A phenylalanine on a loop stood out at this site on an Hpt domain-containing protein from Oceanospirillaceae, where most of the surface was helical and mixed hydrophobic side chains with charged ones. The binder was a nanobody, and each mutant was built on the best design so far, called the working design here, and compared with it. The structures and the changes in binding all came from a computational model, and none was observed in an experiment.

Target sequence: MSTALASLKADFAATIGSVLNLDTMERLLEDTSIDFLPSLIEVFEAESAQRVENIQKNLAEKDYAALSVEAHSLKGTSATFGAEALRSLSEKIEKSAKTGDYDLVDSLVPEVPAKLEAVLDALQQFSAKLNA

Starting nanobody: EVQLVESGGRLVRTGGSLRLSCAASGFSVSSYDMGWFRQAPGKEREVVAAITADFGTTTHASFVKGRFTISRDNAKNTVYLQMNSLKPEDTAVYYCAAIDDYRVGRESGVYYWGQGTQVTVSS

Predicted structure:
């Protein structure tokens, strides 16, 4: 598998690698059986969709404390898959909400849906290549 | 003190059913991802099923497809594994675990392990 993974990393560097840290994905695959990794990706897909919905609702209701909790969770799950842009955005949202920089929160939250979509697309491509 | 205590493991015949329980103390089962792992003699411990803290999303290993179901009862602070259509290859010690976020399937991501309960499936 390490030779096949090395080939996948070379193939993916310009595409998936711009969204997911491939070294992080390699480590995740090594730590999780290939039989279980698709299940983790499915859990991420289902829960991140719900979490973005919650973040948007919290923003509309100006519930910045709840928003910070959701952003914290999105940061952690993004880190698991090496999704650095989404992780960094989530971290900024979390910190801004905690420190009372609500105008910054308002400007950052709208970026979340597009960044999540990029991550989900990259995970689907990664999963499809592993199973091919 | 944190404890996870599994129970319900016993000898059953092929095709039989069994429900394992995992009673938690010292923390809330709703605060962690929770999982069931198993270890057969001479094999590495492997994940069987998990349930997430945030939304209660469940997942199951492919080798138990349609046969095992994880569930959680927050009022009793207990996690369950319903095991149906048991096969001899399901014979193992089954462990309950509290897991770091999205580390389901990794031994290195486990915060707390139970002591295990033996399940033996006879022909």
């Amino acid at each position: 598998m390490s030779t096949a993974l090395a080939s996948l990393k070379a193939d993916f560097a310009a595409t998936i690698g711009s969204v997911l840290n491939l070294d992080t994905m390699e480590r995740l695959l090594e730590d999780t059986s290939i039989d279980f990794l698709p299940s983790l990706i499915e859990v991420f897909e289902a829960e991140s969709a719900q979490r973005v919905e919650n973040i948007q609702k919290n923003l509309a209701e100006k519930d910045y404390a709840a928003l910070s909790v959701e952003a914290h969770s999105l940061k952690g799950t993004s880190a698991t898959f090496g999704a650095e842009a989404l992780r960094s955005l989530s971290e900024k949202i979390e910190k801004s909400a905690k420190t009372g920089d609500y105008d910054l929160v308002d400007s950052l939250v709208p970026e979340v849906p597009a960044k999540l979509e990029a991550v989900l697309d990259a995970l689907q491509q990664f999963s499809a290549k592993l199973n091919a | 003190e944190v404890q996870l205590v599994e129970s319900g493991g016993r000898l059953v015949r092929t095709g039989g059913s069994l429900r394992l329980s995992c009673a938690a103390s010292g923390f809330s089962v709703s605060s962690y991802d929770m999982g069931w792992f198993r270890q057969a003699p001479g094999k590495e411990r492997e994940v069987v099923a998990a349930i997430t803290a945030d939304f209660g999303t469940t997942t199951h290993a492919s080798f138990v497809k349609g046969r095992f179901t994880i569930s959680r009862d927050n009022a009793k602070n207990t996690v369950y594994l319903q095991m149906n259509s048991l096969k001899p290859e399901d014979t193992a010690v089954y462990y309950c675990a509290a897991i770091d976020d999205y580390r389901v399937g990794r031994e290195s991501g486990v915060y707390y392990w139970g002591q295990g309960t033996q399940v033996t499936v006879s022909s």

Numbering runs sequentially along each chain and does not follow an antibody scheme.

## Mutant 1: valine at 55

Changing F to V at position 55, in CDR2, was predicted to impair binding. The phenylalanine had rested against the target's E47, Q50 and R51, whose polar tips sit on carbon stems that a ring can cover. With valine, the model could not place the nanobody reliably. A short, branched side chain probably covered too little of that surface, and the starting sequence remained the working design.

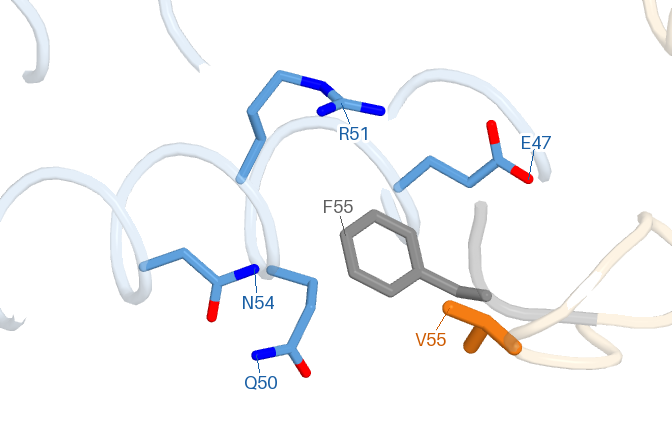
F to V at position 55, with the old side chain in gray, the new one in orange and target residues E47, Q50, R51 and N54 in blue. These views use one predicted model apiece and draw its polar contacts as dashes; only those that persist from model to model count as bonds in the text.

## Mutant 2: threonine at 55, tryptophan at 104

Combining F to T at position 55 with V to W at position 104 gave a poorer predicted binder. The valine, in CDR3, had touched the target's loop phenylalanine, F36, and nearby L40. No dependable complex emerged, so the loss could not be divided between the mutations. Both were dropped.

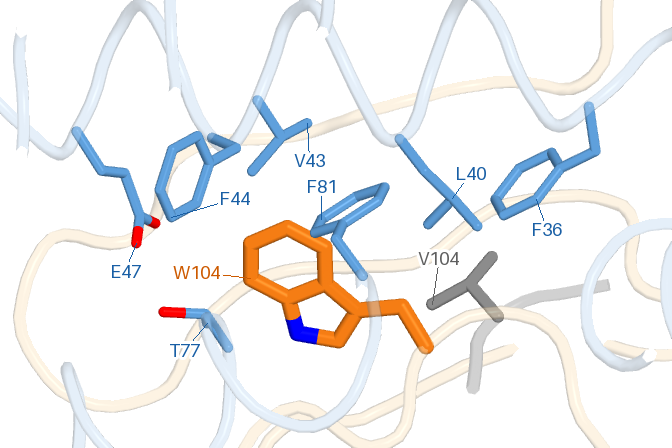
V to W at position 104, shown with target residues including F36, L40 and V43.

## Mutant 3: glutamate at 102

Y to E at position 102, in CDR3, was expected to hurt. The tyrosine had lain on a largely hydrophobic patch formed by target V43, F44, T77 and F81. The mutant's placement was uncertain, but burying a carboxylate there would plausibly strip it of water without offering a positive partner. Tyrosine stayed.

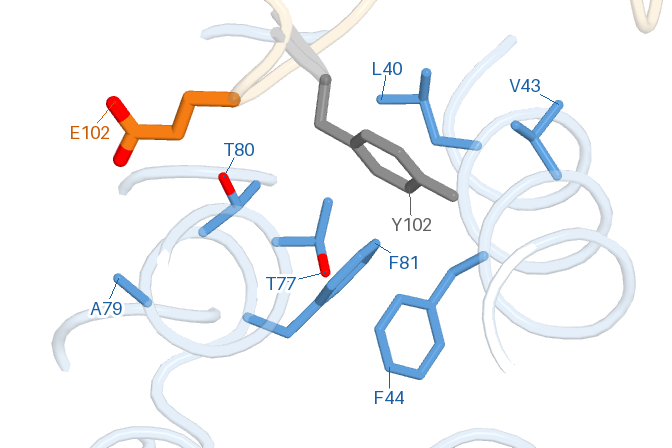
Y to E at position 102, with the mutant laid onto the earlier design's pose beside target V43, F44, T77 and F81.

## Mutant 4: leucine at 55

The mutant carrying F to L at position 55 was a poorer predicted binder and was set aside. It gave no trustworthy pose to compare with the ring's contacts on target E47, Q50 and R51. Since leucine is hydrophobic and larger than valine, the result suggested that the flat shape of phenylalanine mattered as well.

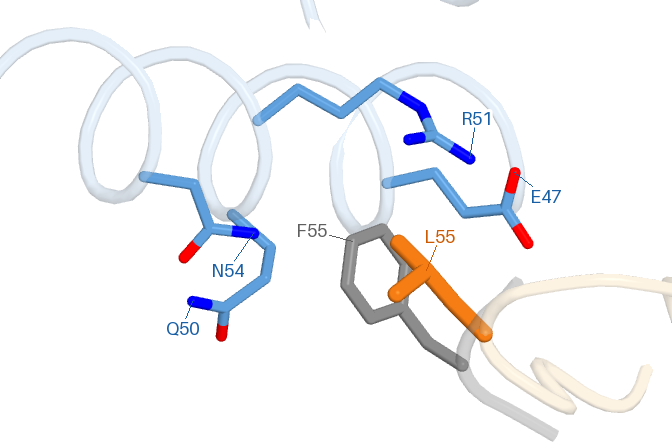
F to L at position 55, next to target E47, Q50, R51 and N54.

## Mutant 5: tyrosine at 104

V to Y at position 104 was predicted to improve binding, and this mutant became the working design. The contacts did not explain why. Valine had sat against target F36 and L40, whereas the tyrosine found no consistent partner on the target.

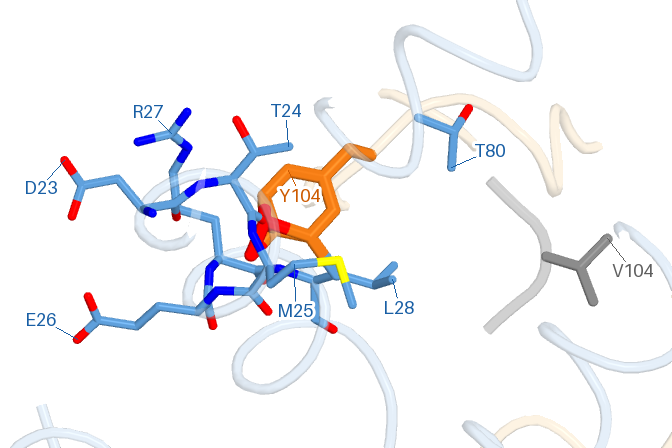
V to Y at position 104, with the old binder laid onto the new pose and target D23 through L28 and T80 drawn.

## Mutant 6: phenylalanine at 102

Y to F at position 102 left predicted binding about the same. Without its hydroxyl, the ring kept target V43, F44, T77 and F81, picked up L40 and let go of T80. Elsewhere, binder A61 met target F36, while binder D101 touched target G76 and made a backbone hydrogen bond with T80. These extra contacts brought no clear advantage, so the mutation was not kept.

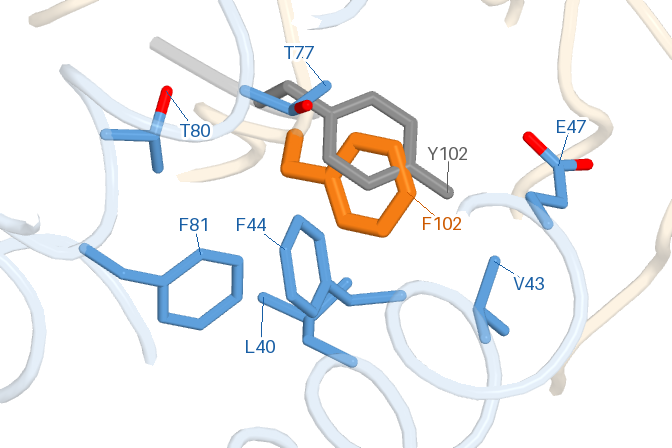
Y to F at position 102 among target L40, V43, F44, T77, T80 and F81.

## Mutant 7: phenylalanine at 102, leucine at 104

Y to F at position 102 together with Y to L at position 104 made a better predicted binder, and both were carried forward. The nanobody shifted on the target. Its L104 nestled against target F36, L40 and V43, while its F102 added L40 to the patch the tyrosine had covered.

This mutant differed from the previous one only at position 104, which pointed to the leucine, at least alongside F102. It probably suited the hydrophobic surface better than a bulkier, more polar tyrosine.

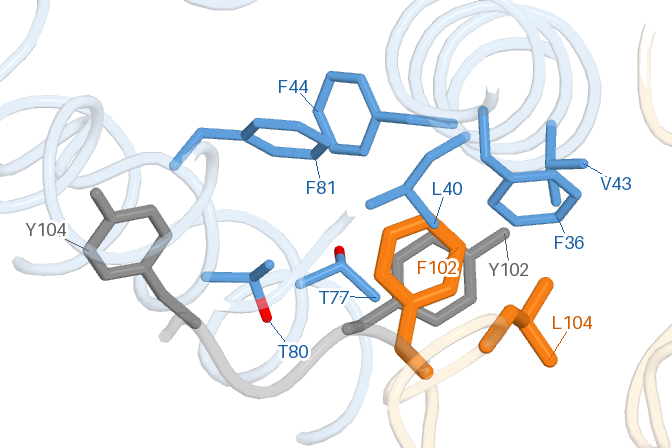
Y to F at position 102 and Y to L at position 104, with target F36, L40, V43, F44, T77, T80 and F81.

## Mutant 8: arginine at 56 and 102

G to R at position 56, paired with F to R at position 102, was predicted to impair binding severely. The CDR2 glycine had only grazed target E47, but the phenylalanine had spanned the patch around target F44 and F81. The model found no convincing arrangement for the mutant. A charge on that patch was a likely liability, as with glutamate, although replacing a flexible glycine could also have contributed. Neither mutation was retained.

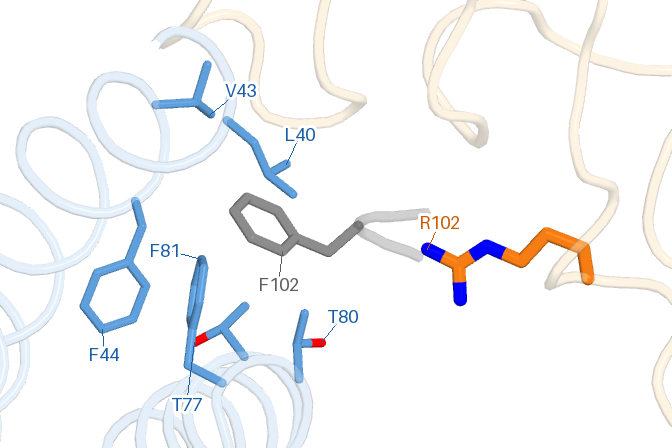
F to R at position 102, with the mutant laid onto the earlier design's pose near target L40, V43, F44 and F81.

## Mutant 9: leucine at 57

T to L at position 57, in CDR2, was expected to make little difference. Threonine had contacted target V43 and hydrogen-bonded to E47, whereas leucine leaned on A46 and E47 with no such bond. Binder T52 also lost its hold on target E47, and binder F102 traded target T80 for E47. New contacts, including a hydrogen bond from binder S108 to target D31, may have offset the losses. The working design kept threonine.

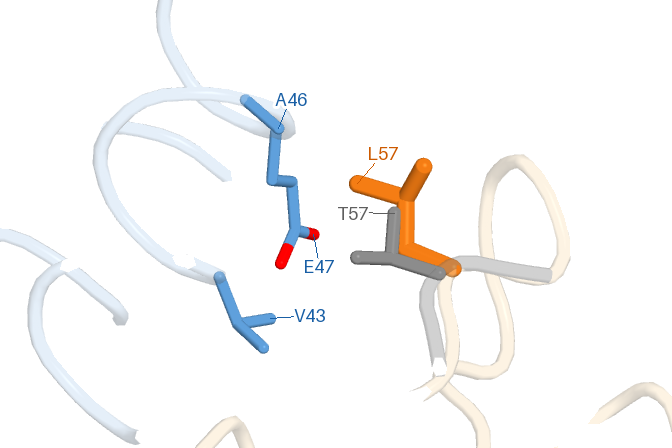
T to L at position 57, beside target V43, A46 and E47.

## Mutant 10: glycine at 104

L to G at position 104 produced a much poorer predicted binder. Where leucine had pressed on target F36, L40 and V43, glycine merely brushed T32, F36 and L40. Binder F102 lost target T80, and a salt bridge gained between binder R106 and target D31 did not compensate. Removing the side chain probably left a gap and may have loosened CDR3, so leucine stayed.

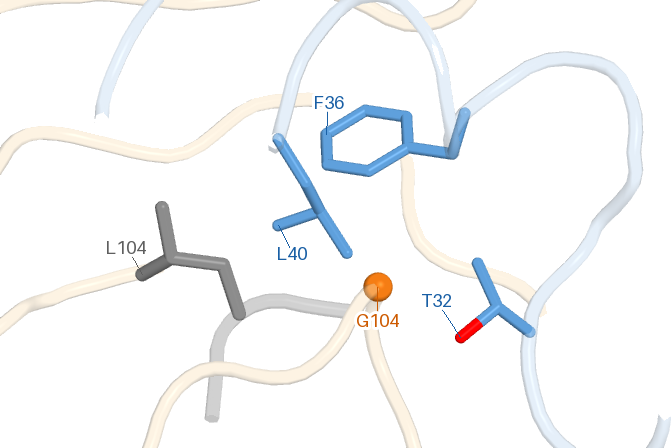
L to G at position 104, with the old binder laid onto the new pose by target T32, F36 and L40.

## Mutant 11: isoleucine at 101

D to I at position 101, in CDR3, was predicted to improve binding greatly. The aspartate had made no lasting contact in the working design. Isoleucine reached target F36 and L40, while binder L104 gave up its own contact with L40. The likely benefit was twofold: a charge left the edge of a hydrophobic surface, and a side chain able to cover that surface arrived. This mutant became the working design.

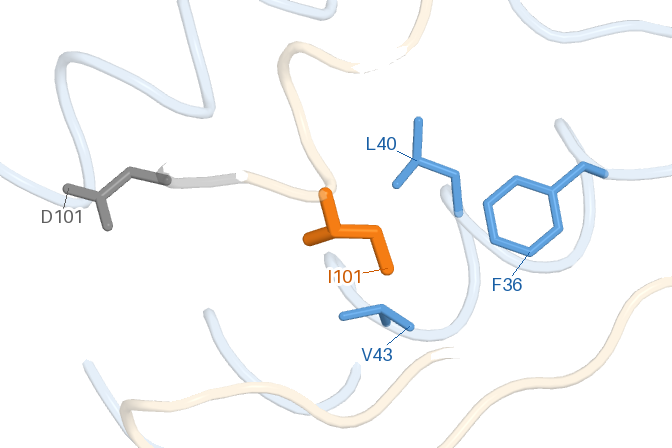
D to I at position 101, with the old binder laid onto the new pose by target F36, L40 and V43.

## Mutant 12: tyrosine at 55, lysine at 59

F to Y at position 55 plus T to K at position 59, both in CDR2, was expected to hurt badly and was not kept. Tyrosine preserved the ring's contacts and added hydrogen bonds to target N54 and E70. Lysine still touched target S39 and V43 and formed a salt bridge with E42, but lacked threonine's contact with F36 and its hydrogen bond to the S39 backbone.

New polar bonds must repay the cost of displacing water, and these may not have done so. Neither mutation was tested alone, so the cause stayed open.

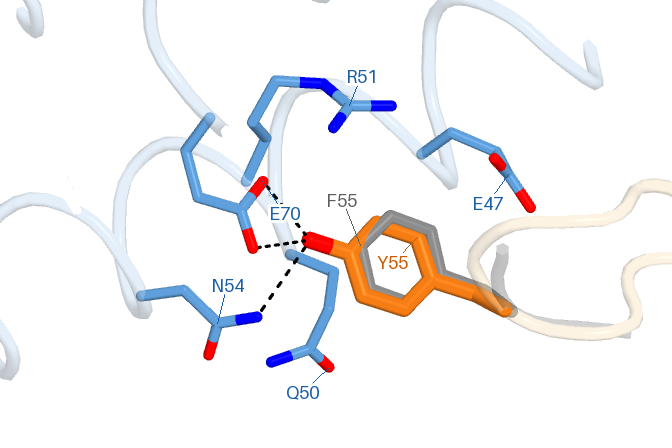
F to Y at position 55, with target E47, Q50, R51, N54 and E70.

## Mutant 13: asparagine at 55, isoleucine at 57

With F to N at position 55 and T to I at position 57, the nanobody was a far poorer predicted binder. Asparagine hardly reached target E47 and lost Q50 and R51. Isoleucine lay against target V43, A46 and E47 but had no hydroxyl to offer the glutamate, and binder T52 lost its bond there too. Losing both the ring and these hydrogen bonds plausibly undermined CDR2's grip. The working design was unchanged.

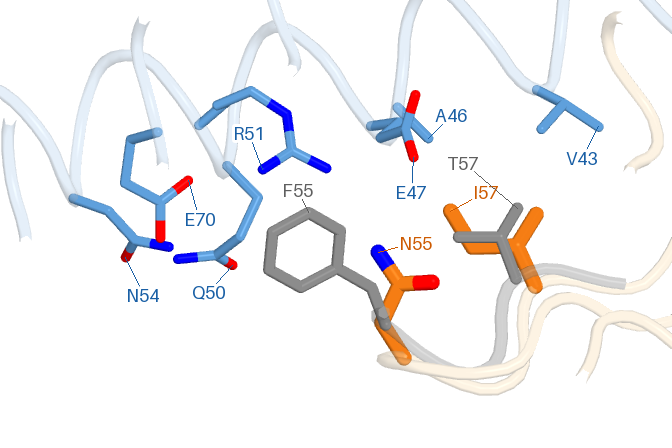
F to N at position 55 and T to I at position 57, with target V43, A46, E47, Q50 and R51.

## Mutant 14: lysine at 55 and 59

F to K at position 55 alongside T to K at position 59 was predicted to impair binding sharply, and the pair was discarded. The mutations removed the ring over target E47, Q50 and R51 and the threonine beside target F36, S39 and V43. Lysines might seem suited to the nearby glutamates, but the modelled complex was too uncertain to show any pairing or to single out either mutation.

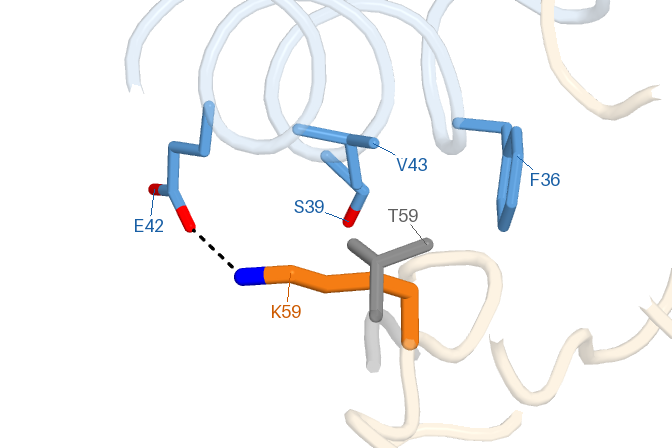
T to K at position 59, near target F36, S39, E42 and V43.

## Mutant 15: leucine at 106

R to L at position 106, in CDR3, had no clear effect on predicted binding. The arginine had formed a salt bridge with target D31 in the starting complex, but only skimmed it in the working design. Leucine was equally marginal and was not adopted.

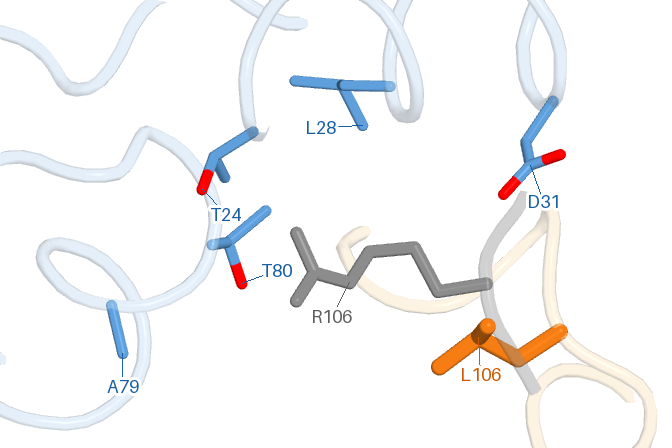
R to L at position 106, with target T24, L28, D31, A79 and T80.

## Mutant 16: lysine at 106

R to K at position 106 was expected neither to help nor to hurt. Like arginine, lysine made only glancing contact with target D31. Keeping the charge and removing it had given similar results, suggesting that this side chain contributed little in this pose. Arginine stayed.

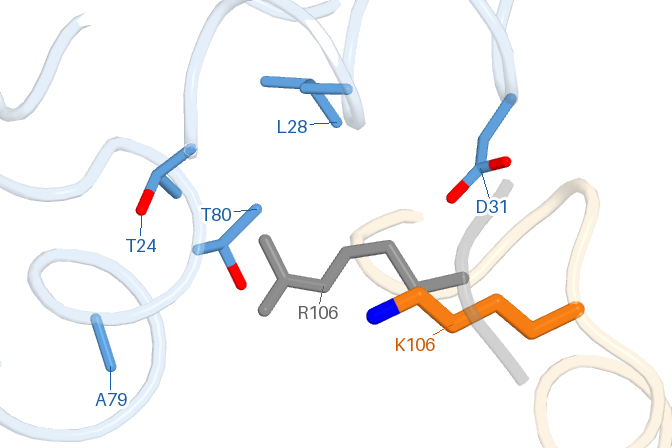
R to K at position 106, beside target T24, L28, D31, A79 and T80.

## The resulting design and the target's preferences

Mutant 11 ranked best overall. It was a far better predicted binder than the start, with a confidently modelled interface, and carried D to I at position 101, Y to F at position 102 and V to L at position 104.

Final nanobody: EVQLVESGGRLVRTGGSLRLSCAASGFSVSSYDMGWFRQAPGKEREVVAAITADFGTTTHASFVKGRFTISRDNAKNTVYLQMNSLKPEDTAVYYCAAIDIFRLGRESGVYYWGQGTQVTVSS

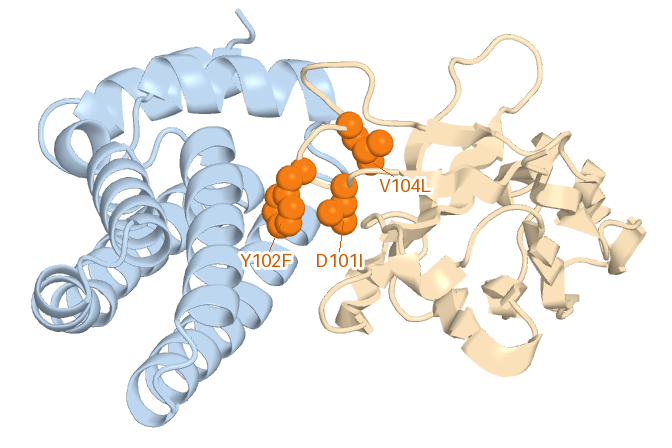
The whole final complex, with the target in pale blue, the binder in pale orange and the side chains that differ from the start as orange spheres.

In CDR3, the predictions favored hydrophobic side chains: isoleucine at 101 against target F36 and L40, and an aromatic ring at 102 over target V43, F44, T77 and F81. Leucine was preferred at 104, although it was not among the main contacts of the final model.

In CDR2, they favored phenylalanine at 55 across target E47, Q50 and R51, since every mutant that replaced it ranked lower. Around it, binder T52 and T57 hydrogen-bonded to target E47, binder D54 paired with target R51, and binder T59 bonded to the backbone of target S39. Leucine was tolerated at 57. Framework residues V47, H60, S62, F63 and K65 met the target between D35 and E42, but their importance went untested.

The predictions argued against charges at 101 or 102, glycine at 104 and smaller side chains at 55, and were indifferent to the changes at 106. Lysine at 59 remained suspect, though it was only tried in pairs. Overall, they favored covering the target's hydrophobic surface with well-fitting nonpolar side chains while keeping the ring and small hydrogen-bonding residues around target E47.